Designing a small binder for a Cytophagales sigma factor sensor

Arginine is the signature residue of this site. It recurs along the target's helices, offering a positive tip for salt bridges and a long stem for neighbours to lie against. The target is a sensor of an ECF-type sigma factor from Cytophagales, possibly just one domain of it, and the binder is a helical miniprotein of 93 residues. All structures and binding effects here come from computation, with nothing measured.

Target sequence: MAQNRQASRERIETAKIGFITNRLNLTSEQASTFWPVYNAYEDKKQQIRQSLRKLKSANTALTAPDDALMNNLKELMSLKQQEVDLEKEYLTKFLKVINPRQLTELYKTEQDFREELLKTLRERRTSPRNPN

Starting binder: DDSEDIEEELEELAAILEMFEEDTDSDKTEEALELLADHIEELIRELKKNGEISDVKSELQEIYKLLKDYAKESEEFAEEFEELGKFIKELMD

The predicted pose of the binder on its target:
């Protein structure tokens, strides 16, 4: 795909860092310890989400044998349990590096950032791209 | 509007859609986002070929209709789909 796509993804990732830093009001000291924890959390969360998507895609064949369907159902429940376990683990880990108010804001940021991206995209249309 | 500026905005939108696909648990919402991304990719190709937003108005209208339908169907991404619809409508003038 075009280099513009990769540049856009990098800008979005950078914007997300700034968004979270501002929303949580992270101090410099907090940011240095927070970001490694956040990045590890996100990596693990995405691995579980990828496994769930793969399992749900495979779990559409009602012609499969009953034991295969049963194994897929058991794995689905296991992955859902892993999601809960991840959230509990990282509740503890985040609270070592940020306070409860900041963590509450973090949990809200996923949807809030999506809305901010779309708002920014639309605002760029109504403003000159090249002010100087 | 310059077609090069619109092309850049659509590339940004495609990147945003890729990130939204990573964020959703819903197979239905993921399928909707993939279909939208496919339409946006085709729109970018047509703009590169033709150079005029007016030449792709029917494609924009199709995307707009899909976004309105998805906003009614997806509780998780309803607001995102509504906002995307506004963006597409602004491109159509």
């Amino acid at each position: 795909m075009a280099q513009n796509r990769q540049a856009s993804r990098e800008r979005i990732e950078t914007a997300k860092i700034g968004f979270i830093t501002n929303r949580l009001n992270l101090t410099s000291e907090q940011a240095s310890t927070f970001w490694p924890v956040y990045n590890a959390y996100e990596d693990k969360k995405q691995q579980i989400r990828q496994s769930l998507r793969k399992l749900k895609s495979a779990n559409t064949a009602l012609t499969a044998p009953d034991d295969a369907l049963m194994n897929n159902l058991k794995e689905l429940m296991s992955l859902k349990q892993q999601e809960v376990d991840l959230e509990k683990e990282y509740l503890t880990k985040f609270l070592k590096v940020i306070n409860p108010r900041q963590l509450t804001e973090l949990y809200k940021t996923e949807q809030d950032f999506r809305e901010e991206l779309l708002k920014t995209l639309r605002e760029r249309r109504t403003s000159p791209r090249n002010p100087n | 509007d310059d077609s090069e500026d619109i092309e850049e905005e659509l590339e940004e939108l495609a990147a945003i859609l890729e990130m939204f696909e990573e964020d959703t648990d819903s197979d239905k919402t993921e399928e909707a986002l993939e279909l939208l991304a496919d339409h946006i990719e085709e729109l970018i190709r047509e703009l590169k070929k033709n150079g005029e937003i007016s030449d792709v108005k029917s494609e924009l209208q199709e995307i707009y209709k899909l976004l309105k339908d998805y906003a009614k169907e997806s509780e998780e991404f309803a607001e995102e789909f509504e906002e995307l619809g506004k963006f597409i409508k602004e491109l159509m003038d």

Each candidate is made from the reference, the best design so far, and compared with it. Replacements are always in the binder.

We begin with glutamate 9 to alanine. Glu9, in the binder's first helix, forms a salt bridge with target Arg125. Carrying this replacement, the binder is predicted to bind like the reference, which stays. Ala9 only grazes target Leu121, so the bridge seems dispensable.

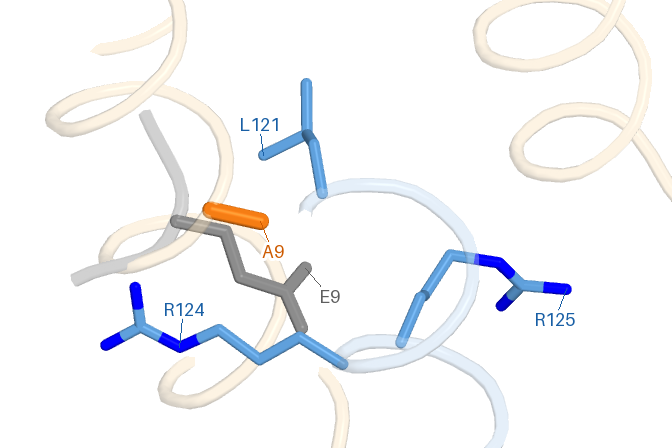
Glutamate 9 to alanine near target Leu121, Arg124 and Arg125, with the old side chain gray, the new one orange and the target's residues blue. Only one of the repeated predictions is pictured each time, with dashes for its possible hydrogen bonds; the text counts only contacts that most of the models share.

Next is glutamate 73 to threonine, at a third-helix position with no steady target contact. Think of it as neutral for predicted binding. Thr73 makes no lasting contact either, which probably explains the indifference.

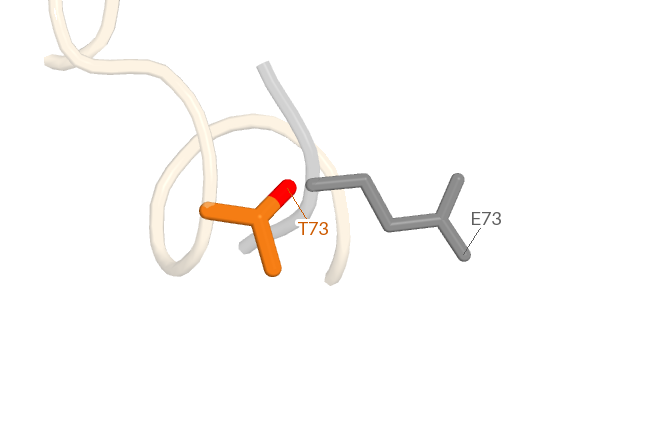
Glutamate 73 to threonine, with no target residue near enough to draw.

Phenylalanine 20 to valine alters a first-helix ring that rests against target Arg114 and Leu118. The modelled complex holds less tightly than the reference. Val20 still meets Leu118 and makes a backbone hydrogen bond with Arg114, but no longer packs against it. The smaller side chain probably covers this patch less well.

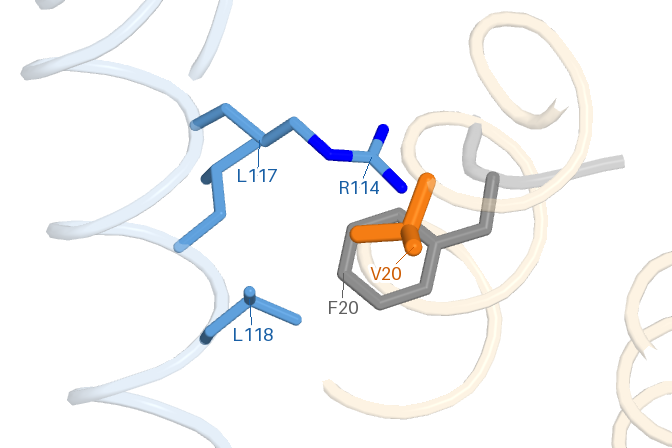
Phenylalanine 20 to valine beside target Arg114, Leu117 and Leu118.

Aspartate 27 to glutamate lengthens a second-helix residue lying against target Lys56. Bearing it, the binder has about the same predicted strength. Glu27 preserves both the charge and the contact.

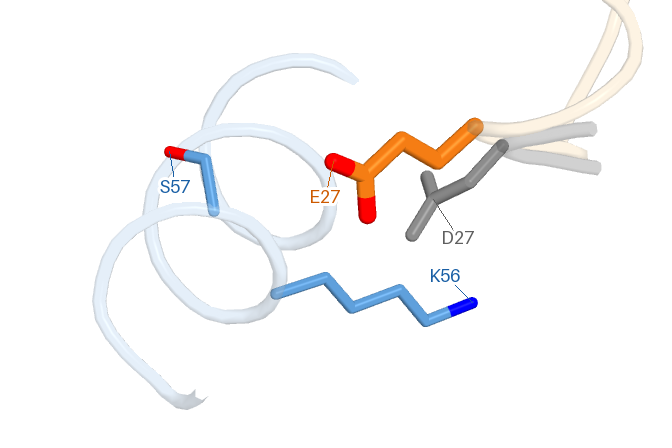
Aspartate 27 to glutamate near target Lys56 and Ser57.

The next candidate combines glutamate 76 to leucine, glutamate 83 to asparagine and phenylalanine 87 to methionine. Glu76, in a loop, brushes target Gln111 and Arg114. In the fourth helix, Glu83 touches target Leu118 and pairs with Arg122, while Phe87 lies against Leu121, Arg122 and Arg125. Predicted affinity turns out lower. None of the new residues holds a steady contact, suggesting that this side of the binder has come away, though no single replacement can be blamed.

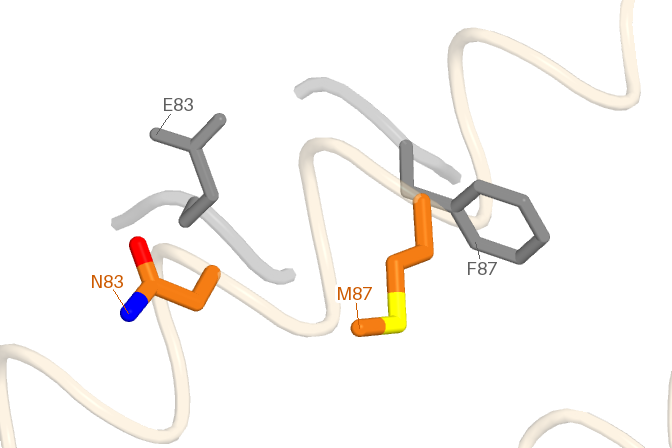
Phenylalanine 87 to methionine and glutamate 83 to asparagine, with the old binder laid onto the new pose and no target residue near enough to draw.

Methionine 19 to tyrosine changes a first-helix residue that only skims target Arg9 and Ile12. Carrying it, the binder is predicted to bind better, and this candidate becomes the reference. Tyr19 settles against target Ile12, Lys16, Phe113 and Leu117 and hydrogen bonds to Lys16. The likely reason is that its ring fills an underused hydrophobic patch while its hydroxyl suits the polar rim.

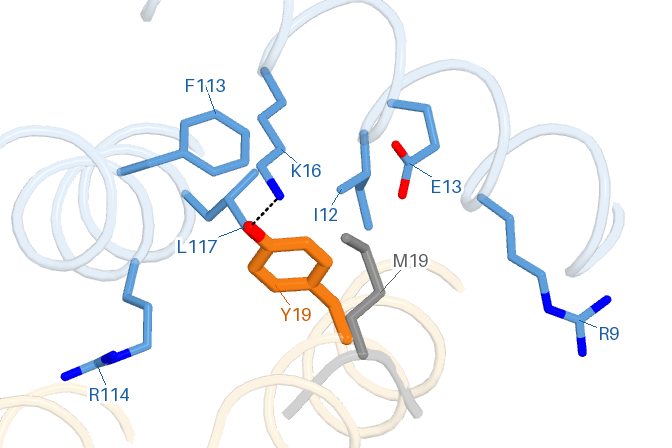
Methionine 19 to tyrosine among target Ile12, Lys16, Phe113 and Leu117.

Glutamate 83 to glutamine removes the charge from a residue that touches target Leu118 and forms a salt bridge with Arg122. Consider it neutral in the prediction. Gln83 keeps the Leu118 contact and hydrogen bonds to Arg122, apparently an adequate substitute.

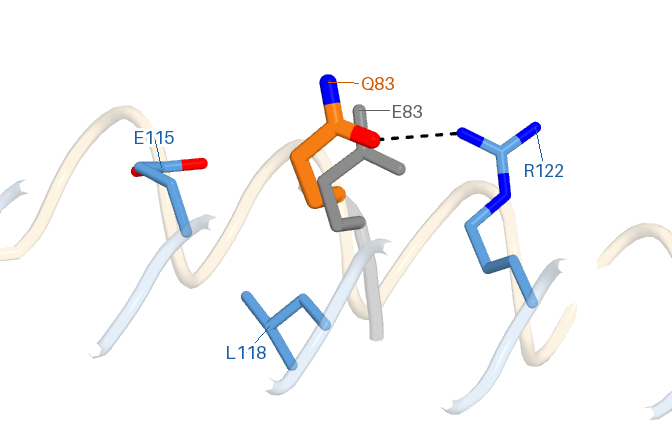
Glutamate 83 to glutamine near target Glu115, Leu118 and Arg122.

Threonine 24 to alanine trims a loop residue in faint contact with target Arg49. The complex is computed to hold about as tightly as the reference. Ala24 makes a backbone hydrogen bond with Arg49, and the threonine side chain seems to contribute little.

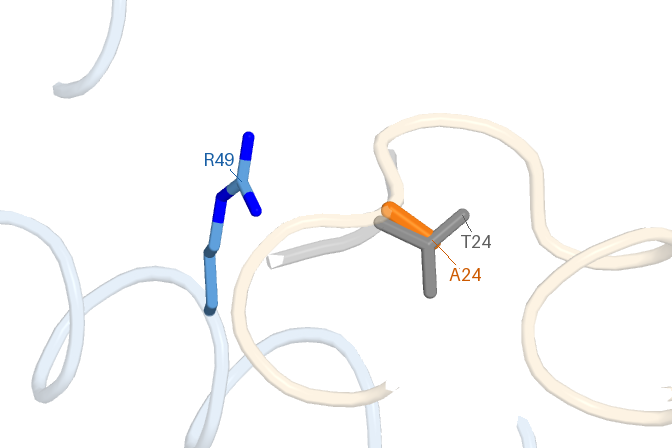
Threonine 24 to alanine beside target Arg49.

Phenylalanine 20 to alanine removes the ring lying on target Arg114 and Leu118. Bearing this replacement, the binder is expected to bind less strongly. Ala20 scarcely reaches Arg114 and loses Leu118. The binder's Tyr19 now leans on Arg114, but apparently cannot make up for the missing bulk.

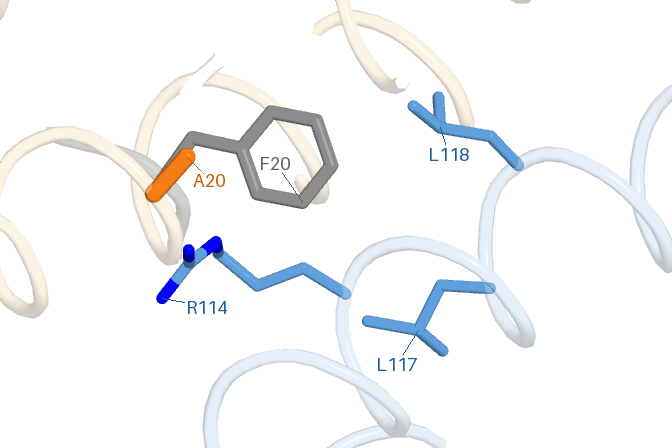
Phenylalanine 20 to alanine beside target Arg114, Leu117 and Leu118.

Aspartate 5 to arginine comes with aspartate 27 to glutamine and glutamate 79 to tyrosine. Asp5 grazes target Arg129, Asp27 now has a salt bridge with target Lys56, and Glu79 sits near the like charge of target Glu115. Computed affinity turns out about the same. Arg5 hydrogen bonds to the target backbone at Arg124 and Arg125, and Tyr79 rests on Glu115, but Gln27 gives up the bridge. Gains and losses may cancel, or all may be minor.

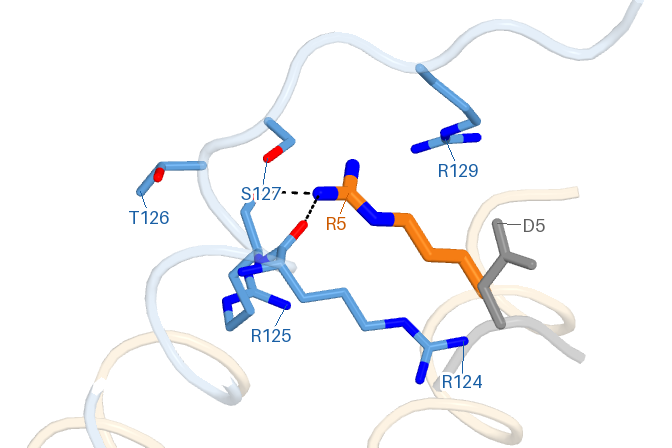
Aspartate 5 to arginine near target Arg124, Arg125 and Arg129.

Aspartate 23 to glutamate extends a residue at the end of the first helix that pairs with target Arg114. Carrying it, the binder is predicted to match the reference. Glu23 pairs with target Lys16 instead and approaches the negative Glu42 and Glu110, seemingly an even trade.

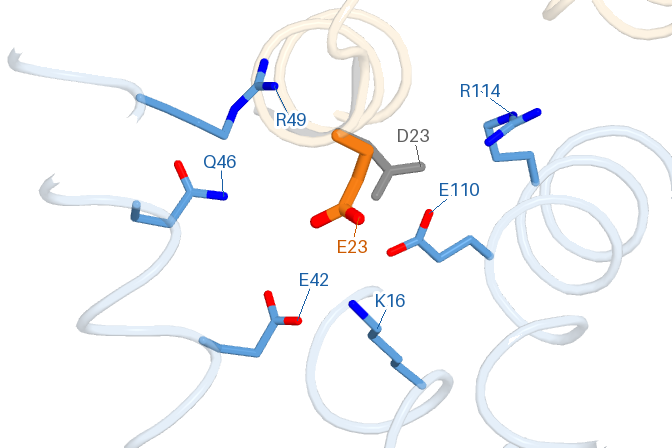
Aspartate 23 to glutamate among target Lys16, Glu42, Glu110 and Arg114.

Another candidate joins glutamate 8 to leucine, glutamate 41 to threonine and leucine 91 to alanine. Glu8 has no steady contact, Glu41 forms a salt bridge with target Arg5, and Leu91 lies against target Arg125. Think of the set as neutral for modelled binding. Leu8 picks up target Asn4, Thr41 hydrogen bonds to Arg5, and Ala91 just brushes Arg125. These outlying positions appear forgiving.

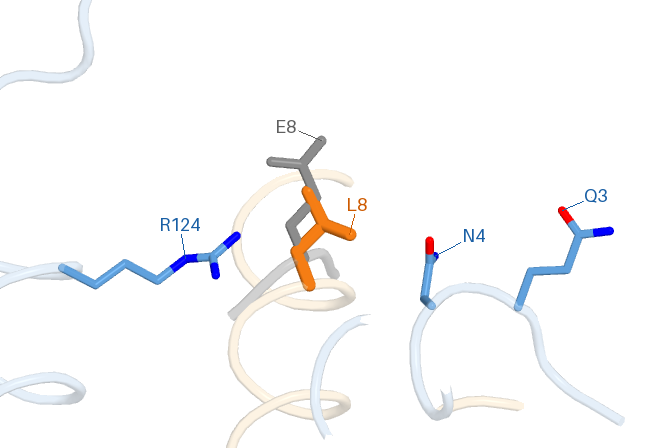
Glutamate 8 to leucine near target Gln3, Asn4 and Arg124.

Phenylalanine 20 to lysine puts a positive charge where the ring meets target Arg114 and Leu118. The complex is predicted to hold far less tightly. No reliable binding arrangement emerges, so new contacts cannot be read. Plausibly, lysine both forfeits the ring's packing and is repelled by Arg114.

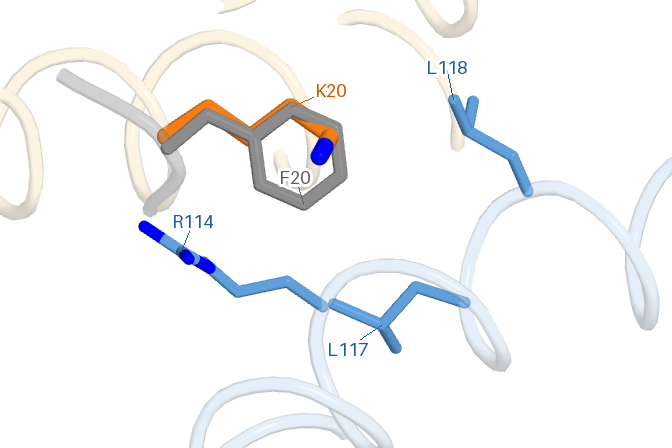
Phenylalanine 20 to lysine with target Arg114, Leu117 and Leu118.

Now aspartate 23 to glutamate and threonine 24 to alanine return, along with glutamate 30 to phenylalanine. Asp23 pairs with target Arg114, Thr24 skims target Arg49, and Glu30, in the second helix, both lies against and pairs with target Arg53. Bearing these replacements, the binder is predicted to bind more strongly, and it becomes the reference. Glu23 now bridges to both Lys16 and Arg114 of the target and makes a backbone hydrogen bond with Arg49. Ala24 touches lightly, and Phe30 rests on Arg53, a partner that often suits aromatic rings. The first two replacements are each neutral alone, but Phe30 is never tried alone, so the gain could come from the ring or from the combination.

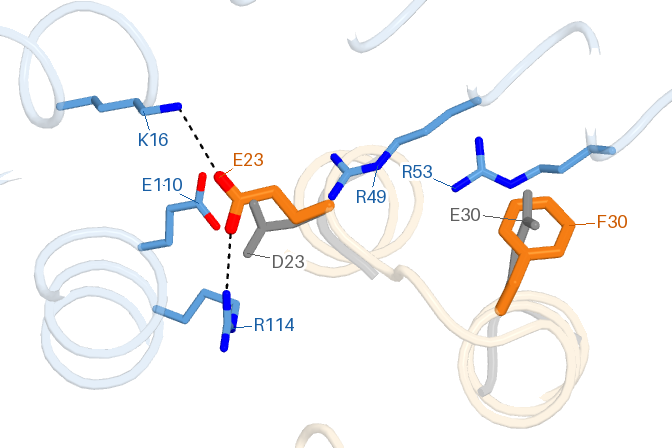
Aspartate 23 to glutamate and glutamate 30 to phenylalanine with target Lys16, Arg49, Arg53, Glu110 and Arg114.

Glutamate 22 to aspartate comes with glutamate 83 to glutamine and glutamate 90 to serine. Glu22 forms a salt bridge with target Arg9, near the like-charged Glu13, while Glu83 and Glu90 pair with target Arg122. Predicted affinity turns out essentially unchanged. Asp22 makes backbone hydrogen bonds with target Gln46 and Arg49, and Gln83 and Ser90 hydrogen bond to Arg122 and Arg125 respectively. Such bonds seem able to stand in for these salt bridges.

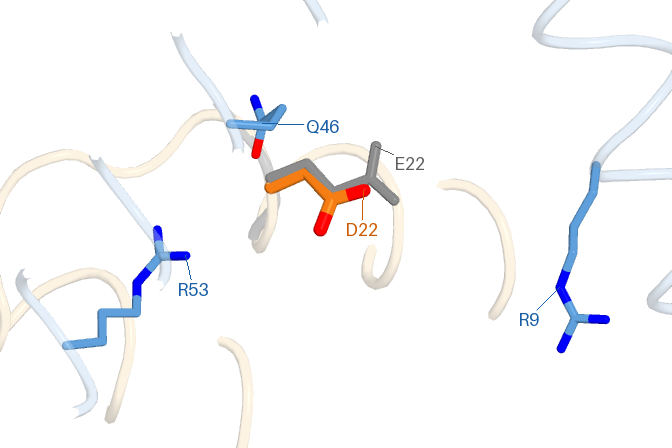
Glutamate 22 to aspartate near target Arg9, Gln46 and Arg53.

Next come glutamate 12 to leucine, alanine 15 to glutamine and aspartate 25 to glutamine. Glu12 pairs with target Arg11 and Arg124 and touches Leu121, Ala15 nestles against target Ser8 and Arg9, and Asp25 pairs with target Arg49. Carrying these, the binder is expected to bind worse than the reference. Leu12 retains only Leu121, Gln15 hydrogen bonds to Ser8 but loses Arg9, and Gln25 makes only glancing contacts. The binder's Glu11 and Ala14 also leave target Arg5. Lost charge pairing, crowding at position 15, or both could be responsible.

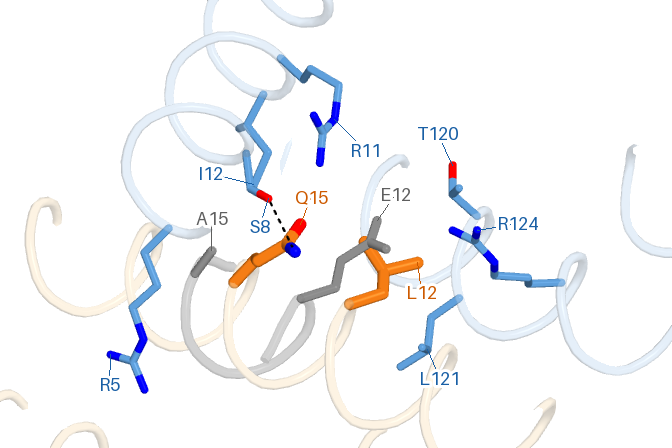
Glutamate 12 to leucine and alanine 15 to glutamine near target Ser8, Arg11, Leu121 and Arg124.

Alanine 15 to isoleucine is joined by alanine 24 to leucine and phenylalanine 87 to methionine. Ala15 sits against target Ser8 and Arg9, Ala24 brushes Arg49 and Arg53, and Phe87 covers Leu121, Arg122 and Arg125. Think of this set as a large downgrade to predicted binding. Ile15 adds contact with target Arg5, but the binder's Glu11 and Ala14 again lose it, and its Ile16 leaves Leu121. Leu24 stays marginal, and Met87 reaches Arg125 only through a backbone hydrogen bond. Bulk at 15 may displace the first helix, and the ring at 87 may be missed, but neither effect is isolated.

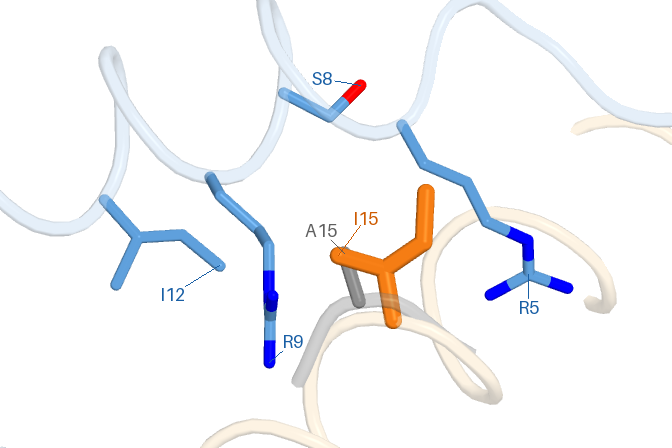
Alanine 15 to isoleucine among target Arg5, Ser8, Arg9 and Ile12.

Glutamate 7 to alanine accompanies glutamate 22 to glutamine and glutamate 90 to proline. Glu7 grazes target Met1, while Glu22 and Glu90 pair with target Arg9 and Arg122 respectively. The modelled complex holds about as tightly as the reference. Ala7 and Pro90 make no steady contact, and Gln22 lies against target Gln46. Proline may be tolerated because it falls so near the chain's end.

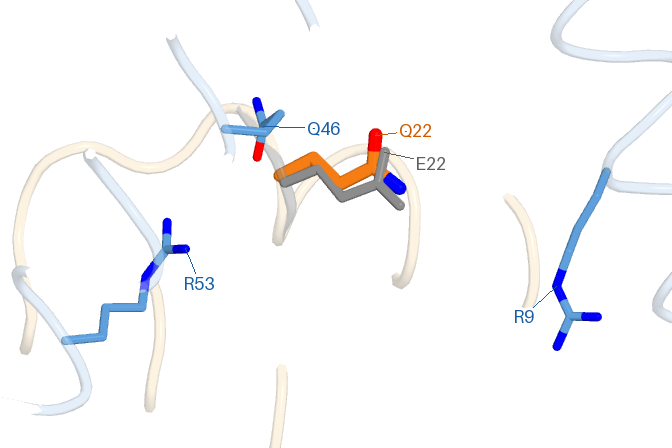
Glutamate 22 to glutamine near target Arg9, Gln46 and Arg53.

Lysine 86 to glutamate reverses a fourth-helix charge lying against the similarly positive target Arg122. Bearing it, the binder has much the same predicted strength. Glu86 hardly reaches Arg122 and forms no bridge, so lost packing may offset any relief from repulsion.

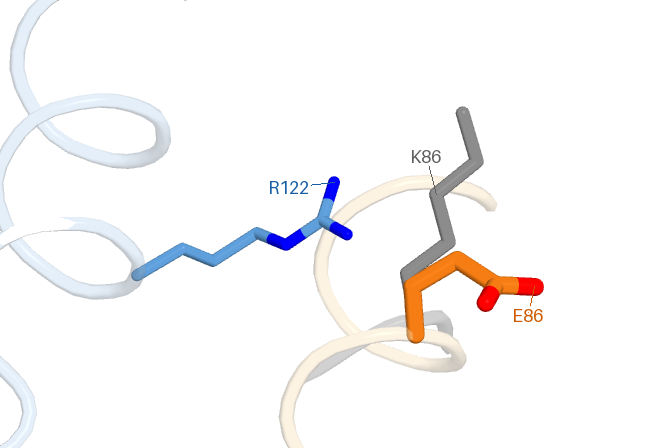
Lysine 86 to glutamate beside target Arg122.

The best design overall carries methionine 19 to tyrosine, aspartate 23 to glutamate, threonine 24 to alanine and glutamate 30 to phenylalanine. It is predicted to bind better than the start, with a confidently modelled interface.

Final binder: DDSEDIEEELEELAAILEYFEEEADSDKTFEALELLADHIEELIRELKKNGEISDVKSELQEIYKLLKDYAKESEEFAEEFEELGKFIKELMD

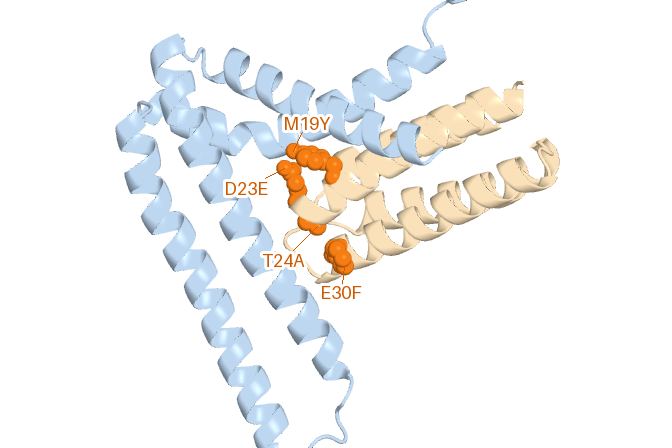
The whole final complex, with the target pale blue, the binder pale orange and the side chains that differ from the start as orange spheres.

For this target, the predictions favor an aromatic pair on the binder's first helix: Tyr19 against target Ile12, Lys16, Phe113 and Leu117, and Phe20 against Arg114 and Leu118. Avoid small side chains at 20, and above all lysine. The predictions also favor Glu23, Ala24 and Phe30 as a set, facing target Lys16, Arg114, Arg49 and Arg53. On evidence from combined replacements only, they support keeping position 15 small, Phe87 aromatic, and Glu12 and Asp25 acidic. An acidic surface complements this arginine-rich site, but salt bridges from binder positions 9, 22, 41, 83 and 90 appear negotiable, so the aromatic packing is the first thing to protect.